Designing a minibinder for acyl carrier protein

The target is acyl carrier protein from Bacillota.

Target sequence: MVFEKVAKILAEHKEIEVSEIHPESTLEELGLDSLDTVDLIMQFEDEFNVSLEMDEKIKTVGDIVKLIEDNME

Starting binder sequence: SPLLFDNYEVRVLRQTDDGDPAYYVRILPREPDGTIEFAARQNIIVRERDGRLEIIAARSAVRDPVEGPRLEREARELALRVVRALQ

Predicted structure:
Amino acid sequence: MVFEKVAKILAEHKEIEVSEIHPESTLEELGLDSLDTVDLIMQFEDEFNVSLEMDEKIKTVGDIVKLIEDNME
Amino acid sequence: SPLLFDNYEVRVLRQTDDGDPAYYVRILPREPDGTIEFAARQNIIVRERDGRLEIIAARSAVRDPVEGPRLEREARELALRVVRALQ
Repeated sequence: MVFEKVAKILAEHKEIEVSEIHPESTLEELGLDSLDTVDLIMQFEDEFNVSLEMDEKIKTVGDIVKLIEDNME
Repeated sequence: SPLLFDNYEVRVLRQTDDGDPAYYVRILPREPDGTIEFAARQNIIVRERDGRLEIIAARSAVRDPVEGPRLEREARELALRVVRALQ
């Protein structure tokens, strides 16, 4: 559920197919630059009503999903 | 660790942008009682290239047509000042 929403947001943003996005996909592989980063983080925060504290250990889509899930509710 | 200013809490995460040093800076407006106004947050990426700092991304959570632009300007100025102080 969270992964599906995250993947859909990423796919729309980069104009790629959702099927190309997997939990192990890295942000680097998806071509996300600094503009993408600030925009996407704010979209995820608004979508899930959470505060997300990024750190250098967040490398993959799965890491983002876990970060979101850890901050929900 | 967050940095505290009169009206803001500033959080910085060091990053790399295309091989250059970069800084993900969150500017969080703060009320006098210490309450963080998360809905007014500003997220800014500052990149260092050729000895100069440049804002390469900025997003504001504020949609108010008067307060939004004002907070954006203040946040950009503060982000540059904070990053300069870290160098």

Every structure and every effect on binding described here is predicted by computation, not measured.

1. What does glutamine in place of Ser60 do to the starting binder? It is predicted to weaken binding, so the starting design remains the current lead. The serine, on the binder's fourth strand, only grazes target Met42, and the variant cannot be placed reliably on the target. A longer side chain may not fit here, though no contacts are available to confirm that.

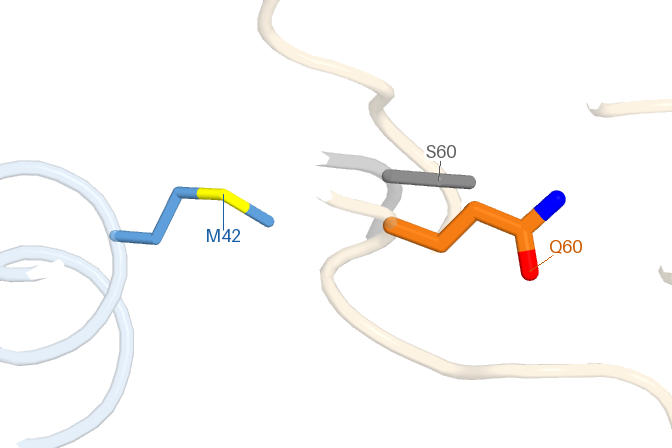
Glutamine (orange) in place of binder Ser60 (gray), with target Met42 (blue). The close-ups each come from a single predicted structure, whose polar contacts are dashed; only those that persist from model to model count as bonds in the text.

2. How does the binder fare with leucine in place of Tyr24 and alanine in place of Ile56? The score is about level, and neither edit is kept. On the second strand, the tyrosine rests against target Met54, whereas leucine just reaches target Val38 and Ile41. On the fourth, alanine gives up faint contact with target Ser34 and Leu35. Neither original side chain appears essential.

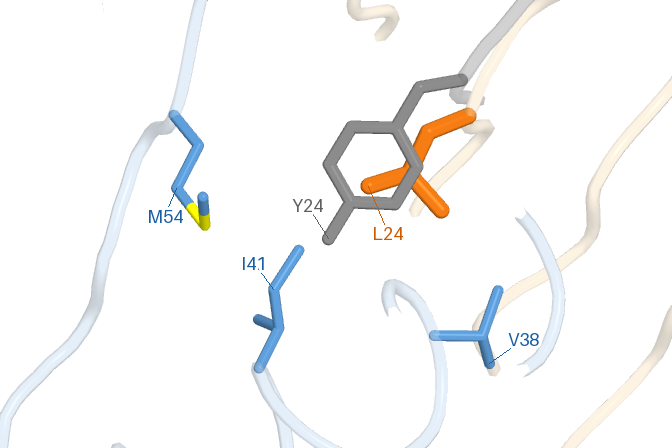
Leucine in place of binder Tyr24, with target Val38, Ile41 and Met54.

3. What about isoleucine in place of Leu13 and leucine in place of Arg59? Predicted binding hardly changes, and the current lead stays. On the first strand, position 13 trades target Met54 and Asp55 for Glu53. On the fourth, leucine loses arginine's salt bridge to target Asp39 but still lies against Val38, Asp39 and Met42. This suggests that much of the arginine's value comes from its hydrocarbon stem, which leucine can imitate.

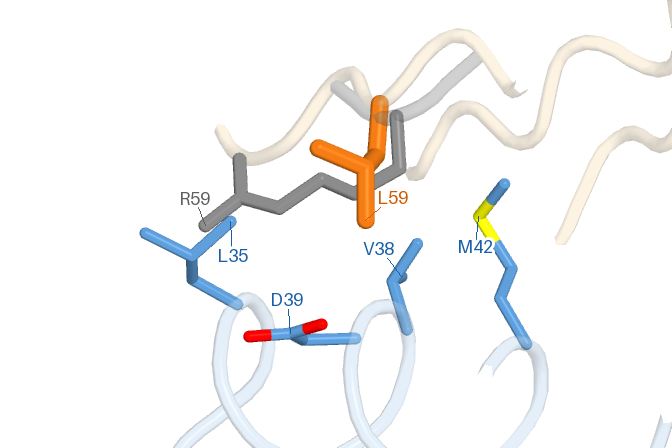
Leucine in place of binder Arg59, with target Leu35, Val38, Asp39 and Met42.

4. What follows from lysine in place of Phe38 and histidine in place of Arg59? The variant is inferior by the score and is dropped. In the current lead, loop residue Phe38 leans on target Glu45 and Ser51, while binder Arg59 pairs with target Asp39. Lysine might seem a natural partner for a glutamate, but the variant has no dependable modelled position, and the two edits' effects cannot be separated.

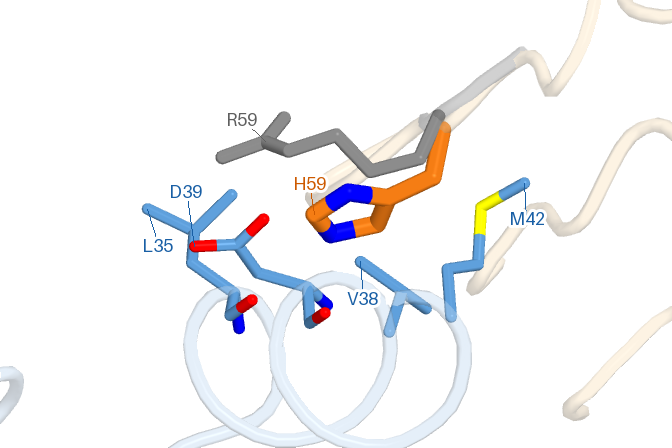
Histidine in place of binder Arg59, overlaid on the earlier design's pose, with target Leu35, Val38, Asp39 and Met42.

5. What happens with arginine in place of Glu31 and serine in place of Thr35? The pair is predicted to strengthen binding, and this design becomes the current lead. Neither loop position holds a steady contact with the target before or after, so contacts do not explain the gain. One possibility is that exchanging a negative charge for a positive one suits this acidic target from a distance.

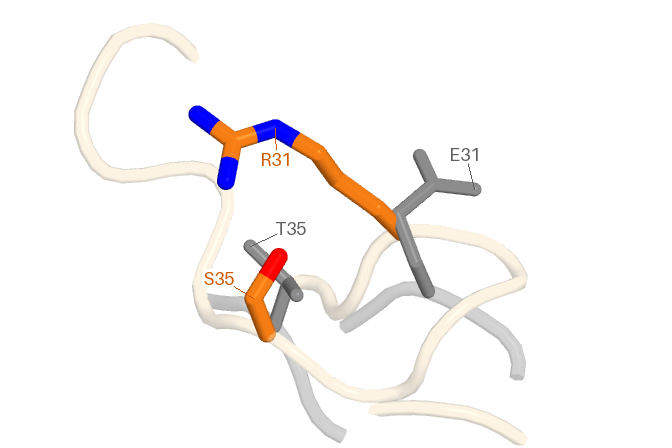
Arginine in place of binder Glu31 and serine in place of Thr35, with the old binder overlaid on the new pose and no target residue near enough to draw.

6. How do valine in place of Thr16 and glycine in place of Ala57 compare with the current lead? They are inferior by the score and are set aside. Valine loses a light first-strand touch on target Glu56. Glycine removes the fourth-strand methyl group that sits against target Ser34 and Leu35, leaving only a trace of contact with Leu35. Binder Arg59 also leaves that leucine, and binder Arg41 loses a hydrogen bond to the backbone of target Met42. Looser packing may account for the decline.

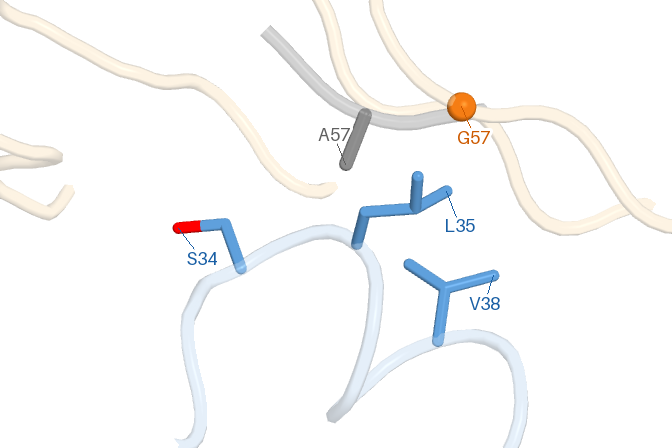
Glycine in place of binder Ala57, with target Ser34, Leu35 and Val38.

7. What does isoleucine in place of Tyr24 do? It is predicted to strengthen binding greatly and is carried into the current lead. The side chain leaves target Met54 and settles against Ser34, Thr37 and Val38 on a target helix. Binder Gln15 gains packing with target Ser34 and a hydrogen bond to Thr37, and binder Arg11 now lies against target Glu53. In exchange, binder Arg26 loses its salt bridge to that glutamate, and binder Arg41 parts from target Met42. Isoleucine branches next to the backbone, which suits a strand and may fit this helix more closely than the leucine of trial 2.

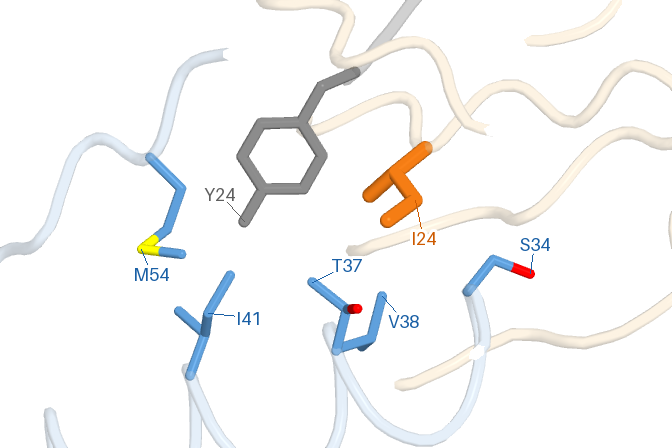
Isoleucine in place of binder Tyr24, with target Ser34, Thr37, Val38, Ile41 and Met54.

8. What comes of histidine in place of Asp17 and serine in place of Ile24? Predicted binding weakens sharply, and both edits are discarded. The first-strand aspartate lies against target Asp33 and Ser34, hydrogen bonding to both the side chain and backbone of the latter. Histidine keeps the side-chain bond and meets target Leu35, but loses the backbone bond. Serine at position 24 has no lasting contact, and binder Gln15 loses its bond to target Thr37. Either edit could plausibly loosen the hold on this helix.

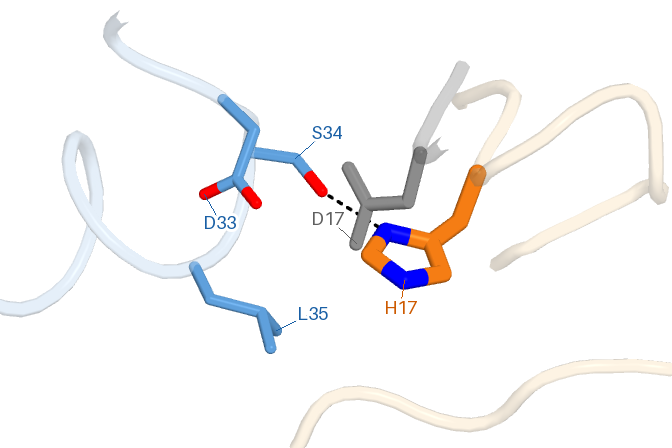
Histidine in place of binder Asp17, with target Asp33, Ser34 and Leu35.

9. What if the binder has histidine in place of Phe38, valine in place of Asn43 and phenylalanine in place of Arg59? It is far inferior by the score, so the current lead stands. Before the edits, binder Phe38 covers target Glu45, Val50 and Ser51, third-strand Asn43 meets target Val38, and binder Arg59 spans target Val38, Asp39 and Met42. Afterwards, the binder's placement is uncertain. Disturbing several contacts at once may be too much, but no single edit can be blamed.

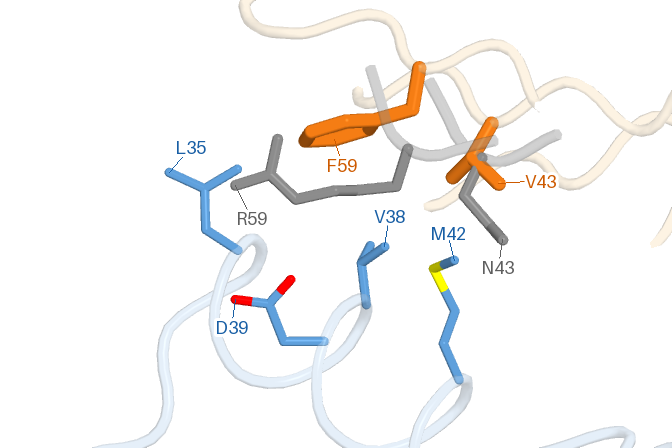
Phenylalanine in place of binder Arg59 and valine in place of Asn43, with target Leu35, Val38, Asp39 and Met42.

10. Where do glutamine in place of Glu9 and aspartate in place of Phe38 leave the design? They are predicted to weaken binding greatly and are not adopted. Glutamine removes a first-strand negative charge near target Glu53, which should help in principle. Aspartate, however, replaces the ring's broad contact with a mere brush against target Ser51. Binder Arg41 loses its packing against target Glu45 and its salt bridge to Asp46, although binder Arg26 pairs again with target Glu53. A small acid probably suits this acidic patch poorly.

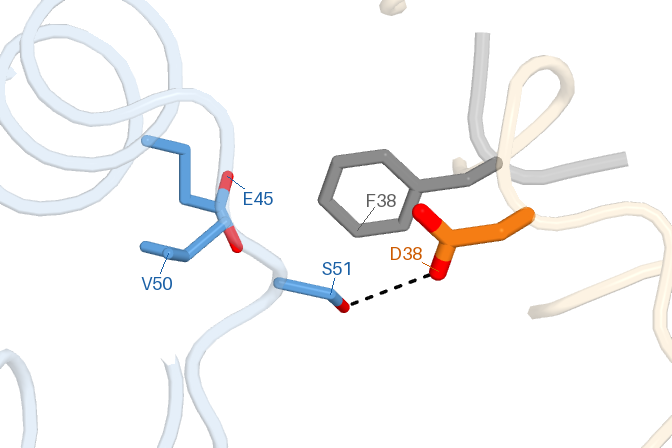
Aspartate in place of binder Phe38, with target Glu45, Val50 and Ser51.

11. What is the effect of valine in place of Asp17, alanine in place of Ser60 and serine in place of Val62? By the score, the result is far inferior, and the current lead is unchanged. Valine cannot make the aspartate's hydrogen bonds to target Ser34, and binder Leu13, Gln15 and Ile24 also lose contacts. Position 60 still skims target Met42, and loop position 62 still has no steady partner. That makes position 17 the likeliest cause, though the trial does not isolate it.

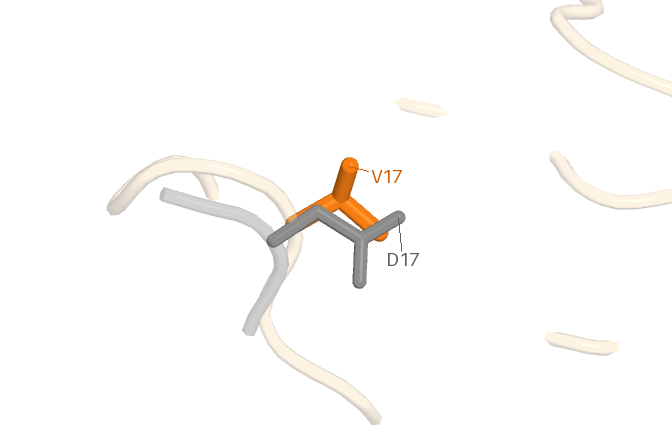
Valine in place of binder Asp17, with the old binder overlaid on the new pose and no target residue near enough to draw.

12. How does glutamate in place of Gln15 turn out? This edit is predicted to weaken binding severely and is rejected. The first-strand glutamine hydrogen bonds to target Thr37 and the backbone of Ser34. Glutamate scarcely reaches that serine, and binder Asp17 loses its bonds to it as well. Although similar in shape, glutamate lacks the amide's hydrogen bond donor and brings a negative charge toward an acidic surface, and both differences probably matter.

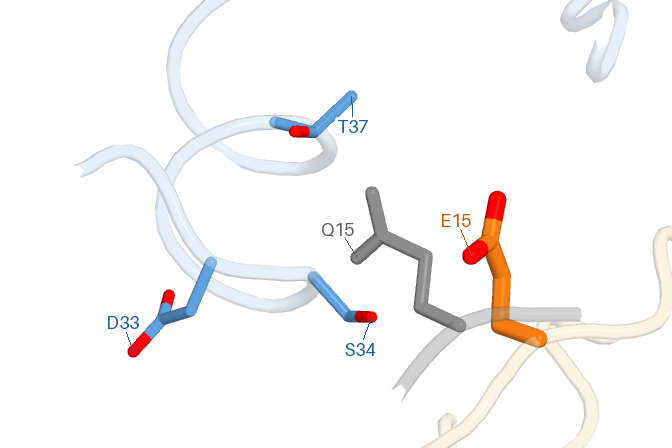
Glutamate in place of binder Gln15, with target Asp33, Ser34 and Thr37.

13. What about asparagine in place of Ala22, alanine in place of Glu37 and serine in place of Ala75? The combination is superior by the score and becomes the current lead. On the second strand, alanine only grazes target Ser34, whereas asparagine fits against it and forms a hydrogen bond. Binder Gln15 gains bonds to the backbone of target Leu32 and Asp33, although binder Asp17 now sits near the like charge of that aspartate. The binder's loop position 37 and helix position 75 have no steady target contact before or after. The asparagine offers the most visible explanation, but removing an acid may also help.

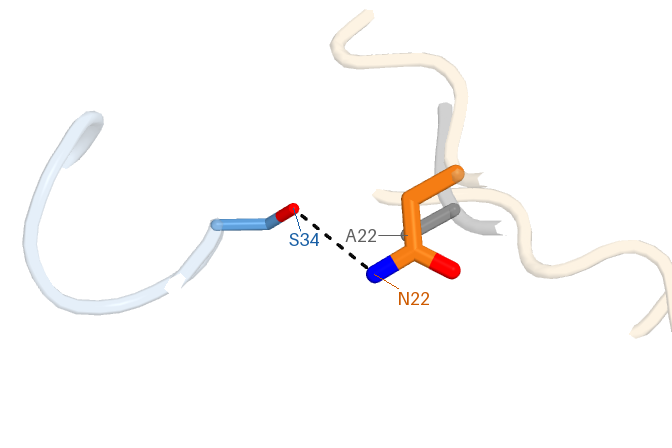
Asparagine in place of binder Ala22, with target Ser34.

14. What results from glycine in place of Phe5, valine in place of Glu54 and glycine in place of Ala57? Binding is predicted to be much weaker, so none is kept. The binder's loop position 5 and fourth-strand position 54 have no stable target contact in either form, while position 57 loses its slight touch on target Leu35. Contacts shift elsewhere, with some gains, but binder Gln15 loses its bond to the backbone of target Asp33, and binder Arg26 its bond to target Ser51. The direct changes seem small for such a drop; the glycines may make the binder too flexible.

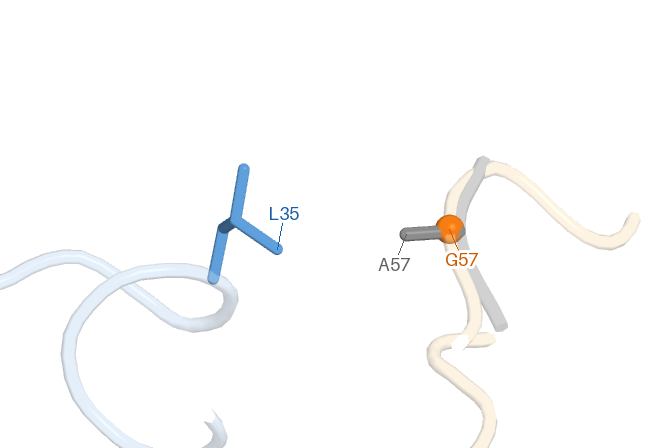
Glycine in place of binder Ala57, with target Leu35.

15. How does the design respond to alanine in place of Ile44 and glycine in place of Ala57? It is inferior by the score, and the current lead is retained. Third-strand position 44 has no steady target contact either way, and position 57 still brushes target Leu35. Binder Arg59 loses contact with that leucine, and binder Arg26 loses its bond to target Ser51. Trimming both side chains may reduce support for the binder's sheet.

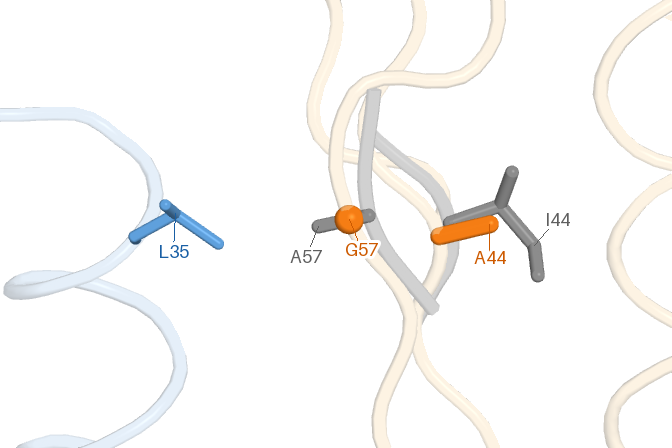
Glycine in place of binder Ala57 and alanine in place of Ile44, with target Leu35.

16. What do isoleucine in place of Arg26 and arginine in place of Phe38 bring? They are predicted to weaken binding substantially and are left behind. In the current lead, second-strand Arg26 forms a salt bridge with target Glu45 and a hydrogen bond with Ser51, and binder Phe38 rests on the same residues. The variant finds no reliable pose, which suggests that a positive charge in the loop cannot stand in for this arrangement of arginine and ring.

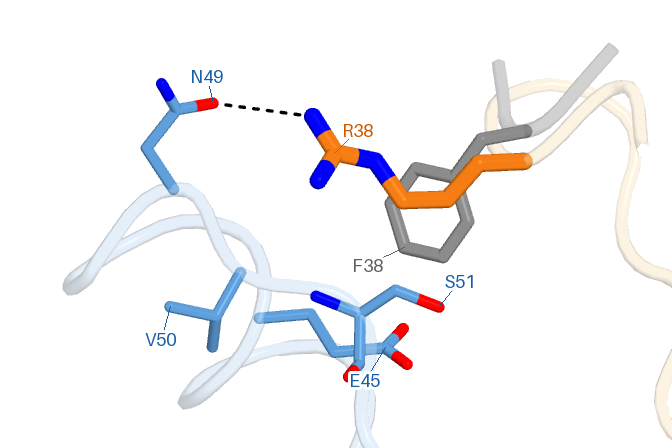
Arginine in place of binder Phe38, with target Glu45, Asn49, Val50 and Ser51.

17. What happens with glutamine in place of Leu13 and glutamate in place of Arg26? The variant is far inferior by the score and is not kept. Binder Leu13 lies along target Met54, Asp55 and Glu56, while binder Arg26 pairs with target Glu45. The new complex is too uncertain for its contacts to be read. Reversing the charge probably turns attraction into repulsion, and losing leucine's nonpolar surface may add to the cost.

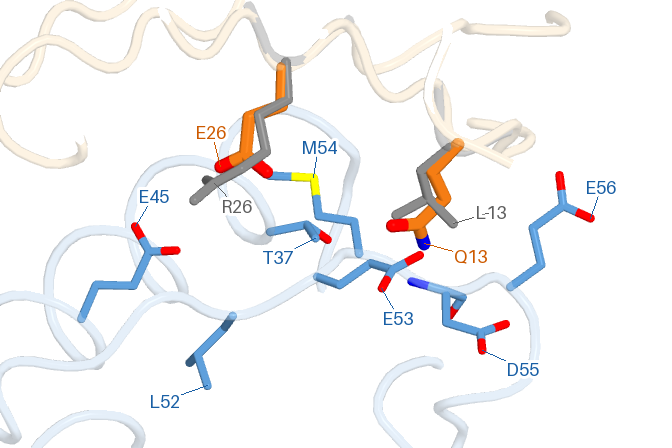
Glutamine in place of binder Leu13 and glutamate in place of Arg26, with target residues including Glu45, Glu53, Met54, Asp55 and Glu56.

The best design overall comes from trial 13. It is far superior to the start by the score, and its interface is predicted with confidence. It carries the new binder residues Asn22, Ile24, Arg31, Ser35, Ala37 and Ser75.

Final binder sequence: SPLLFDNYEVRVLRQTDDGDPNYIVRILPRRPDGSIAFAARQNIIVRERDGRLEIIAARSAVRDPVEGPRLERESRELALRVVRALQ

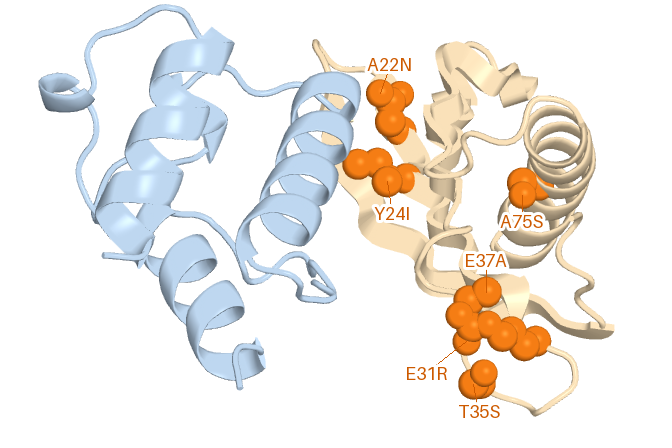
The whole final complex, with the target in pale blue, the binder in pale orange and the side chains that differ from the start as orange spheres.

The predictions favor a binder that combines close packing with hydrogen bonds around target Ser34, Thr37 and Val38. The clearest evidence, from single edits, supports isoleucine at binder position 24 and a neutral amide, glutamine, at 15. Binder Asp17 and Asn22 add hydrogen bonds to target Ser34, while binder Asn43, Ile45 and Arg59 lie along the same helix. At position 59, an aliphatic surface may matter more than the salt bridge.

Toward target Glu45 and Asp46, the predictions favor keeping binder Arg26 and Arg41 for their positive charge, alongside the ring of Phe38. A nonpolar side chain at binder position 13 suits the target loop around Met54.

They disfavor glutamate at binder position 15 and glutamine at 60. Designs that replace binder Asp17, Arg26 or Phe38, or put glycine at 57, also consistently score lower, although those edits always come with others, so their individual costs remain an inference.